User: What is the target, and where does the binder sit on it?

Target sequence: MSLSQDRIMEELRKWRKKPLFGFYARPYRNRQGVRDMKKWECGIPGKAGTMWEGGLFKLTMTFPEEYPTKPPKCKFDPPLFHPNVFPKTGTVCLSILKEDESWSAGFSIKEILLGIQELLDNPNPESPAQDKPYHLLKKDPAAYRKRIRRVVKENPFIQE

Starting binder: MSKAVEELLNRYDYSEEEKDKIREIVKKNRISGERLLAVYLEGAQAGYEDRVEGVLAQYEKYKSFSDEEIAEEYKKKFREHQAEQ

Predicted complex (target, then binder):
């Protein structure tokens, strides 16, 4: 078993023992039920008290062979309307997910998901990845909030 | 089975056999999506040897709650956990 596989199994064990309330994280399973330990399906809830409240946002986490030395790639699927999310891929632009910035091999999956949750309502103006939400936030914060409320309605925590 | 119930059943890493047993519990007891959410989120915080037994135990804990009481309990727990992190 590779070093990356050993670490991913440990992270799964830690998650299952005490998952973050309102989040989910699990290895991907194909139609035959076969697990891919290097691709996880995650759900990140919007924080209470923010315009993101009530939403649950689907995110995939893909682990490179060099994990945990290198960070996983995290993508919102479908791509989320957010200044720090690349519009075509859904890739999250965040310093803790960058090898040459603040990534640490010691970060747990929980810490990664909490960091992405925090990013939702605390966008980084120094790392714009998607023009439309970035400019809308700067020019018309009320319209930005209204657009986010629509995004939440499209991604409700309990689907009807 | 509603879309809400199926989404919640598929949200966590249960086997198909486990999900089938849980579907029967949900149908027999007319469990709402909000009540099922409380059951799963409480159950996800504890390891049960038999996860279907865990779902039953959580259902027994919350079965006397109204859907409004369940929604309030979920919001309370969500905020409590958010404050701890």
């Amino acid at each position: 078993m590779s070093l990356s596989q050993d670490r991913i199994m440990e992270e799964l064990r830690k998650w299952r023992k005490k998952p973050l309330f309102g989040f989910y994280a699990r290895p991907y399973r194909n139609r035959q039920g076969v697990r891919d330990m290097k691709k996880w399906e995650c759900g990140i809830p919007g924080k209470a008290g923010t315009m993101w409240e009530g939403g649950l946002f689907k995110l995939t986490m893909t682990f490179p062979e060099e994990y945990p030395t290198k960070p996983p790639k995290c993508k919102f699927d479908p791509p989320l309307f957010h200044p720090n999310v690349f519009p075509k891929t859904g890739t999250v632009c965040l310093s803790i997910l960058k090898e040459d910035e603040s990534w640490s091999a010691g970060f747990s999956i929980k810490e990664i998901l909490l960091g992405i949750q925090e990013l939702l309502d605390n966008p980084n103006p120094e790392s714009p990845a998607q023009d439309k939400p970035y400019h809308l936030l700067k020019k018309d914060p009320a319209a930005y909030r209204k657009r986010i409320r629509r995004v939440v309605k499209e991604n409700p925590f309990i689907q009807e | 089975m509603s879309k809400a119930v199926e989404e919640l059943l598929n949200r966590y890493d249960y086997s198909e056999e486990e999900k089938d047993k849980i579907r029967e519990i949900v149908k027999k007891n007319r469990i709402s999506g909000e009540r099922l959410l409380a059951v799963y989120l409480e159950g996800a915080q504890a390891g049960y040897e038999d996860r279907v037994e865990g779902v039953l135990a959580q259902y027994e804990k919350y079965k006397s709650f109204s859907d409004e009481e369940i929604a309030e309990e979920y919001k309370k727990k969500f905020r409590e956990h958010q404050a701890e992190q």

Model: The target is fungal UBC9, the enzyme that conjugates SUMO to other proteins. The 85-residue helical minibinder is modelled against a surface that includes hydrophobic target residues F21, Y24, F157 and I158, along with target arginines R16, R26 and R29. Every structure and binding effect here comes from computation, not experiment.

Each design is compared with the template, the best design so far, and its swaps carry forward only if it improves on that. Residues belong to the binder unless marked as the target's.

User: L41 rests on target F21, while Q82 lies against target K47 and A48, hydrogen-bonding to the latter's backbone. What is the expected affinity change for L41F+Q82I?

Model: A large decrease, with no reliable bound structure. Isoleucine cannot form glutamine's side-chain hydrogen bond, which may contribute, but either swap could be responsible.

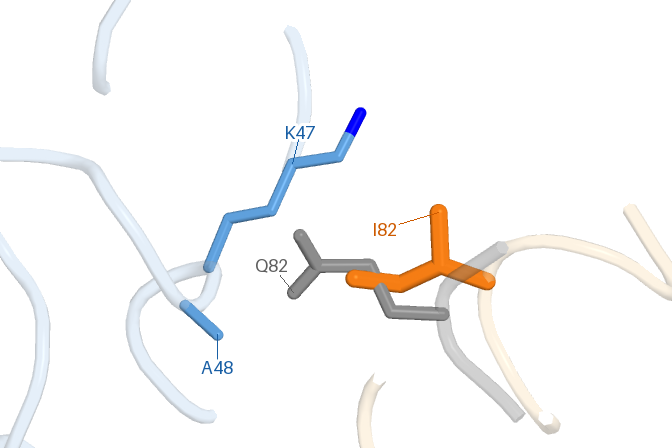
Q82I is shown near target K47 and A48, with the old side chain gray, the new one orange and target residues blue. The close-ups each come from a single predicted structure, whose polar contacts are dashed; the discussion ignores those that don't recur across predictions.

User: R11 touches target Y24 and L56 and hydrogen-bonds to target R26 and F157. L41 meets target F21, and Q85 meets target L20 and L114. Does R11W+L41F+Q85A hold on more tightly?

Model: Seemingly not; its predicted grip loosens sharply, and its placement is uncertain. Tryptophan may fail to replace arginine's bond to the target F157 backbone, though L41F is again a suspect.

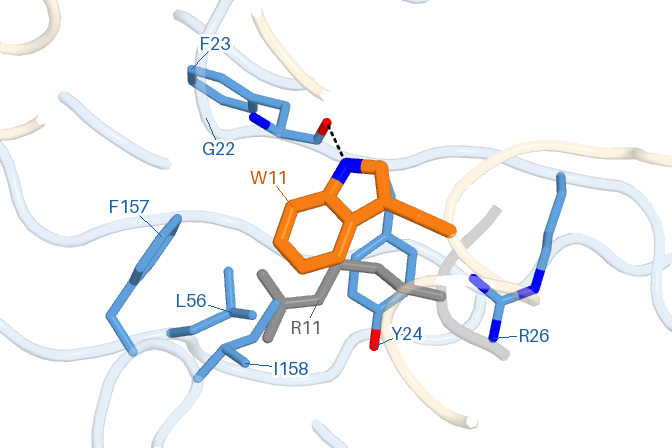
R11W is shown with target Y24, R26, L56 and F157.

User: A4 and E7 graze target Q159, A4 also grazes target E160, and A44 brushes target R16 and P19. Does A4R+E7Y+A44R bring stronger binding than the template's?

Model: No, predicted binding weakens. R4 settles against target E160 and R44 against target P19, while Y7 stays peripheral. These contacts do not explain the decline.

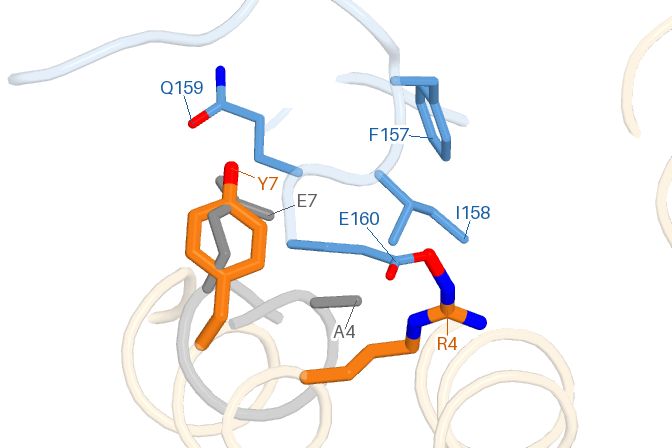
A4R+E7Y is shown near target Q159 and E160.

User: Y12 leans on target Y24, R51 sits near the like-charged target R16, and F78 covers target F21, P45 and A48. How should affinity change with Y12Q+R51L+F78L?

Model: It is predicted to fall. Q12 adds hydrogen bonds to target W15 and F23, nearby salt bridges rearrange, and L51 makes no lasting contact. L78 reaches only target F21, so reduced packing is a plausible cost.

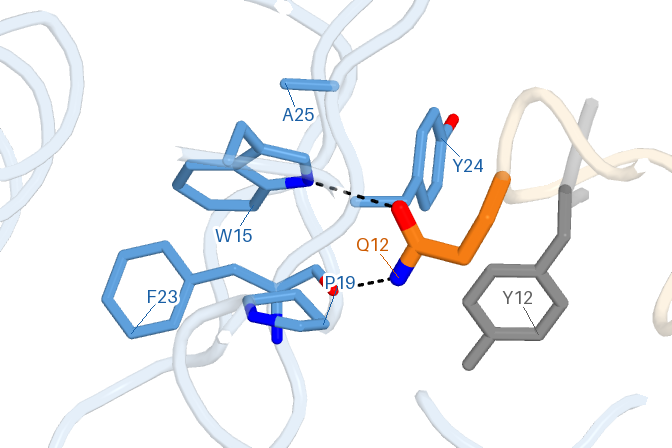
Y12Q is shown with target W15, F23 and Y24.

User: R11 spans target Y24, R26, L56 and F157, while Q45 skims target P19 and F21. Does R11A+Q45R grip more tightly?

Model: Seemingly not; the computed grip is far looser, with no dependable pose. Alanine is probably too short to supply arginine's packing and cannot bond through its side chain, although Q45R may also matter.

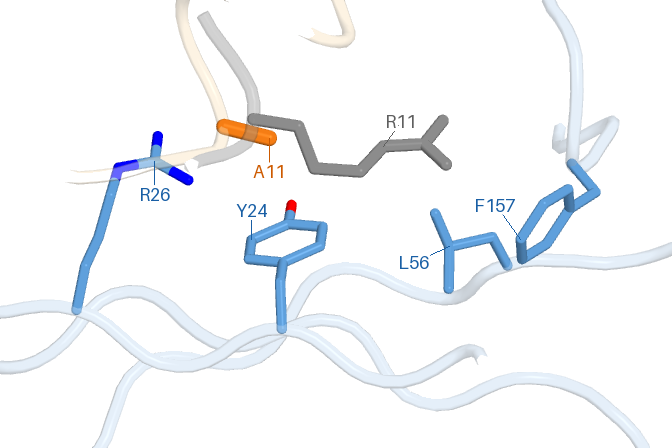
R11A is laid onto the template's pose beside target Y24, R26, L56 and F157.

User: F78 and Q82 together cover target F21, P45, K47 and A48. Does F78K+Q82M strengthen binding?

Model: No, predicted binding weakens greatly, and the binder cannot be placed with confidence. Putting a charge on a nonpolar patch while removing glutamine's hydrogen-bonding group is a likely explanation.

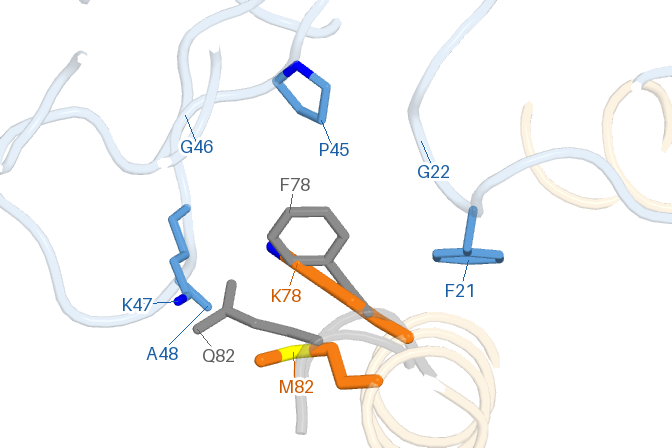
F78K+Q82M is shown with target F21, P45, K47 and A48.

User: K3 has no lasting contact, R11 lies across target Y24 and L56, and D13 forms salt bridges with target R16 and R29. What affinity change is expected for K3R+R11G+D13L?

Model: A large decrease, without a trustworthy pose. Glycine removes the arginine side chain and leucine cannot pair with positive charges, so both could hurt.

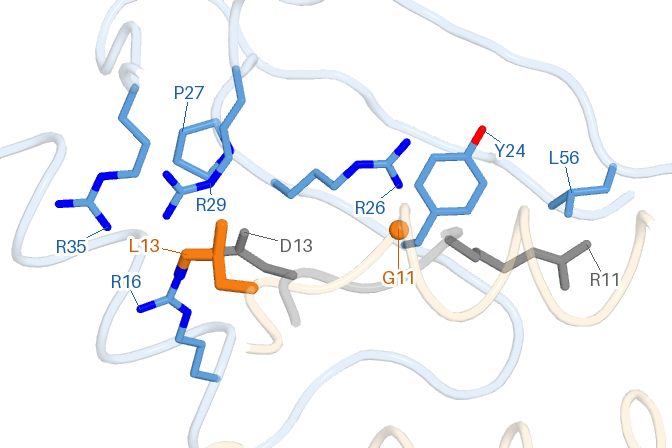
R11G+D13L is shown with target R16, Y24, R26 and R29.

User: A4 barely reaches target Q159 and E160, and Y14 has no steady partner on the target. Does A4N+Y14L hold on more tightly?

Model: Seemingly yes; predicted binding improves, and this becomes the template. N4 hydrogen-bonds to the backbone of target Q159, while L14 stays uninvolved. The new bond may help, but an effect of L14 on its own loop cannot be excluded.

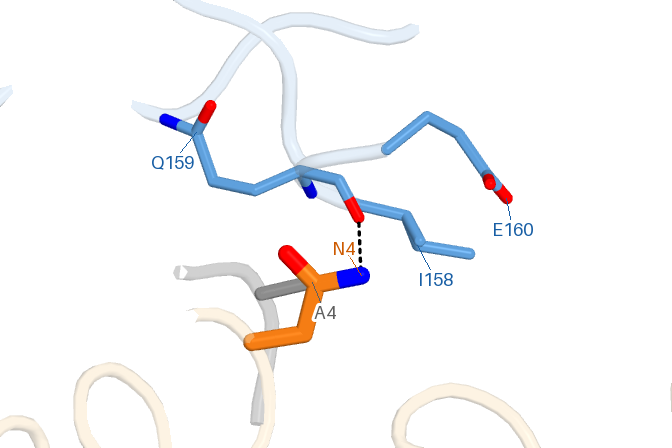
A4N is shown near target I158, Q159 and E160.

User: R11 packs against target Y24 and L56 and bonds to target F157, while R51 neighbours target R16. Does R11F+R51K bind more strongly than the new template?

Model: No, modelled binding is much weaker, and no convincing pose emerges. K51 preserves the charge, so suspicion falls more on F11, whose ring lacks arginine's hydrogen-bond donors.

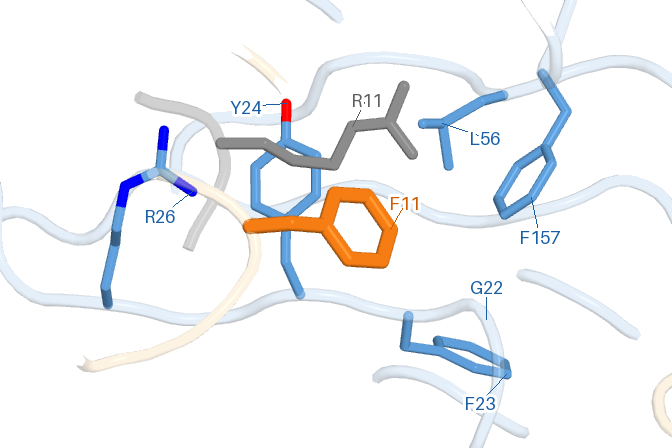
R11F is shown with target Y24, R26, L56 and F157.

User: N10's backbone bonds to target R26, F78 covers target F21, G22, P45 and A48, and Q85 touches target L20 and bonds to target F21's backbone. What is expected for the affinity of N10W+F78E+Q85M?

Model: A large drop. W10 adds packing on target Y24, R26 and E41, but E78 keeps only target F21 and A48, M85 moves to target L114, and R79 loses its salt bridge to target E53. A carboxylate probably suits the ring's nonpolar site poorly.

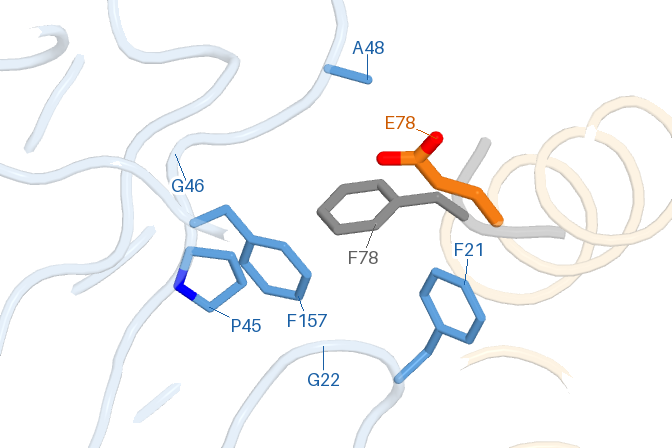
F78E is shown with target F21, G22, P45 and A48.

User: N4 bonds to target Q159, L8 has no steady contact, and E34 touches target I158 near the like-charged target E160. Does N4A+L8V+E34I grip more tightly?

Model: Seemingly yes, by a large predicted margin, making it the template. A4 rests on target Q159, V8 grazes target I158, and I34 packs against target F157 and I158. Trading a repelled charge for hydrophobic contact plausibly helps, though no swap is isolated. The N4 hydrogen bond appears dispensable here.

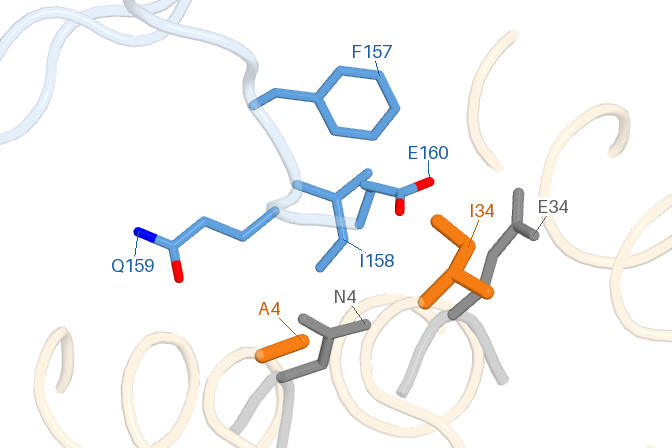
N4A+E34I is shown with target F157, I158, Q159 and E160.

User: A4 touches target Q159, Q45 bonds to target P19's backbone and meets target F21, and F78 spans target F21, G22, P45 and A48. Does A4S+Q45W+F78I bring stronger binding?

Model: No, computed binding weakens greatly. S4 only skims target Q159, W45 lies on target K18 and F21 without the hydrogen bond, and I78 retains only target F21. Like leucine, isoleucine seems unable to cover the ring's footprint.

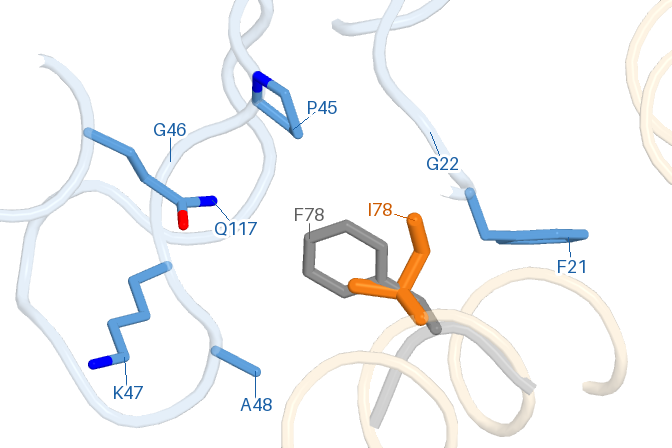
F78I is shown with target F21, G22, P45 and A48.

User: V39 has no steady target contact, while R51 bonds to the backbone of target R16 despite their like charges. What is the expected affinity change for V39R+R51Y?

Model: A large decrease. Y51 merely brushes target R16, and R39 finds no partner on the target. Y12, I34 and Q45 also lose interactions, suggesting a shift in fit beyond the missing hydrogen bond.

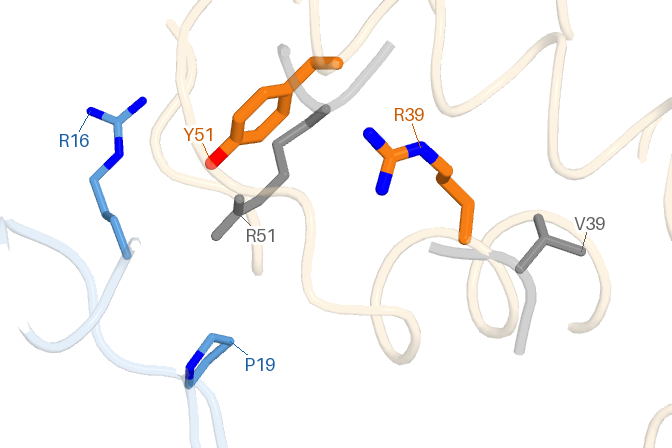
V39R+R51Y is shown with target R16 and P19.

User: Q45 engages target P19 and F21, while R79 touches target A48 and forms a salt bridge with target E53. Does Q45A+R79H hold on more tightly?

Model: Seemingly not; its modelled grip loosens. A45 loses contact, H79 makes a hydrogen bond in place of the salt bridge, and Q82 switches its bond from target A48 to target Q117. Weaker polar anchoring may be the cause.

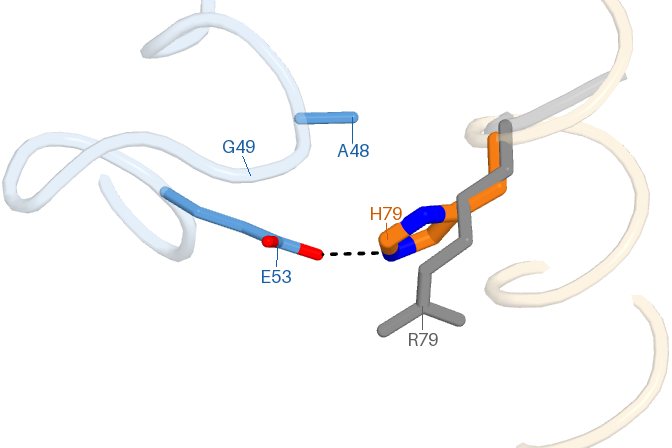
R79H is shown near target A48 and E53.

User: R11 engages target Y24, R26, L56 and F157, S15 grazes target R29, and R79 pairs with target E53. Does R11V+S15Q+R79K strengthen binding?

Model: No, predicted binding is far weaker. V11 keeps target Y24 and R26 but loses target L56 and F157, Q15 changes little, and K79 disengages. Arginine's reach may matter at both 11 and 79.

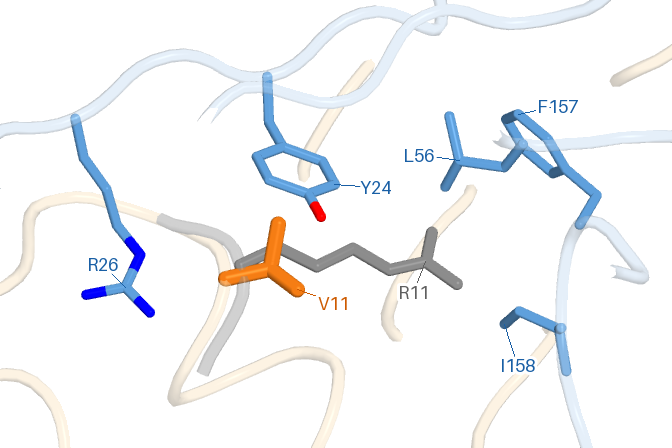
R11V is shown with target Y24, R26, L56 and F157.

User: E7 rests on target Q159, D13 pairs with target R16, R29 and R35, and F78 fills the patch around target F21 and P45. How should affinity change with E7D+D13K+F78G?

Model: A steep fall is predicted, with no reliable pose. Lysine would face positive charges and glycine would leave the patch uncovered, either of which could be costly.

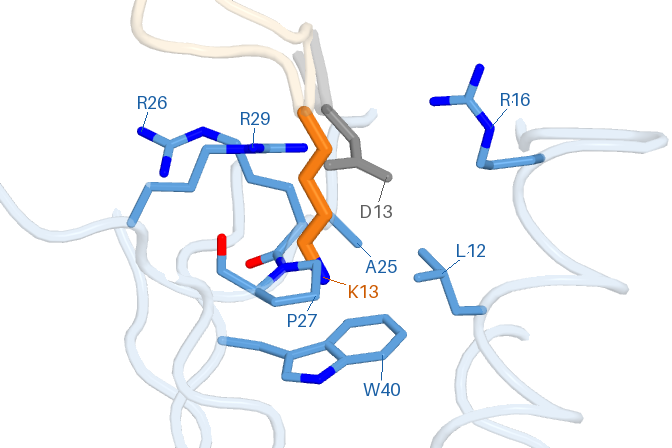
D13K is laid onto the template's pose beside target R16, R26 and R29.

User: L14 grazes target R29, K75 has no lasting contact, and Q85 touches target L20 and bonds to target F21's backbone. Does L14W+K75I+Q85V grip more tightly?

Model: Seemingly not; the predicted grip loosens greatly. W14 and I75 make no steady contact, V85 shifts to target L114, and R51 loses its bond to target R16. The lost backbone bonds may outweigh a new bond from Q82 to target Q117.

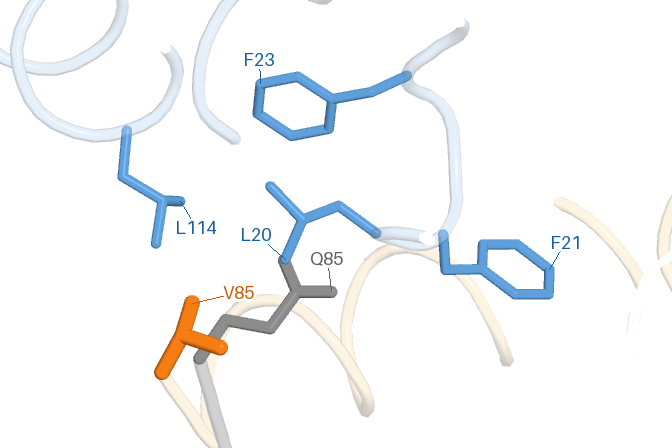
Q85V is shown with target L20, F21 and L114.

User: K77 lies on target F21, and Q82 touches target K47 and A48, bonding to the latter's backbone. Does K77I+Q82R bind more strongly than the template?

Model: No, computed binding weakens greatly. Both new residues preserve those contacts, although I34 loses target F157. The contacts do not account for so large a drop.

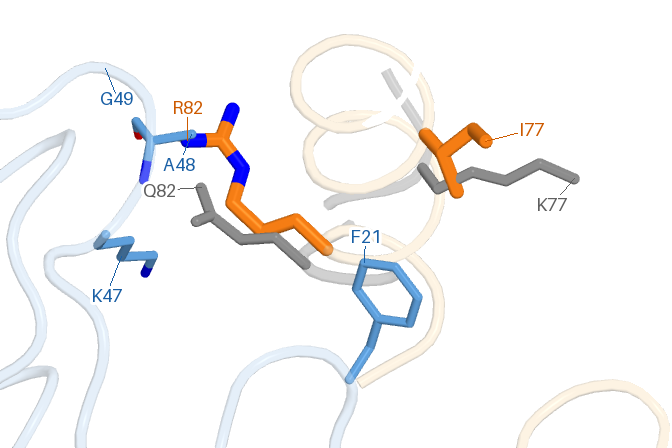
K77I+Q82R is shown with target F21, K47 and A48.

User: Which design is best overall?

Model: The one carrying L8V+Y14L+E34I, with position 4 back at alanine. It has a confidently modelled interface and is predicted to bind far better than the start.

Its sequence: MSKAVEEVLNRYDLSEEEKDKIREIVKKNRISGIRLLAVYLEGAQAGYEDRVEGVLAQYEKYKSFSDEEIAEEYKKKFREHQAEQ

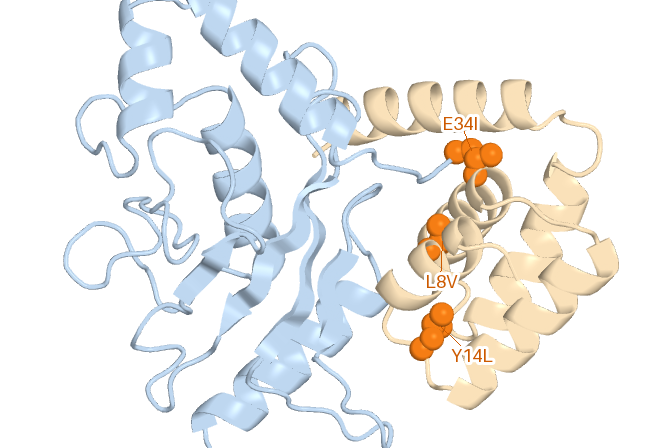
The whole complex is shown with the target pale blue, the binder pale orange and the L8V+Y14L+E34I side chains as orange spheres.

User: What does this target want from a binder?

Model: Because the swaps come in groups, individual preferences are inferences. The predictions favor nonpolar cover on target F157 and I158, supplied by I34 and L37, and packing around target F21 from L41, Y74, K77, F78 and H81. At 78, phenylalanine reaches further across the site than the aliphatic replacements do.

They also favor arginine at 11, combining packing with a bond to the target backbone, an acidic residue at 13 facing the target's arginines, and arginine at 79 opposite target E53. Long polar side chains at 45, 51, 82 and 85 add hydrogen bonds to the target backbone.

They disfavor small or hydrophobic replacements for R11, removing or reversing the charge at 13, charged or smaller residues at 78, and giving up backbone hydrogen bonds for hydrophobic bulk.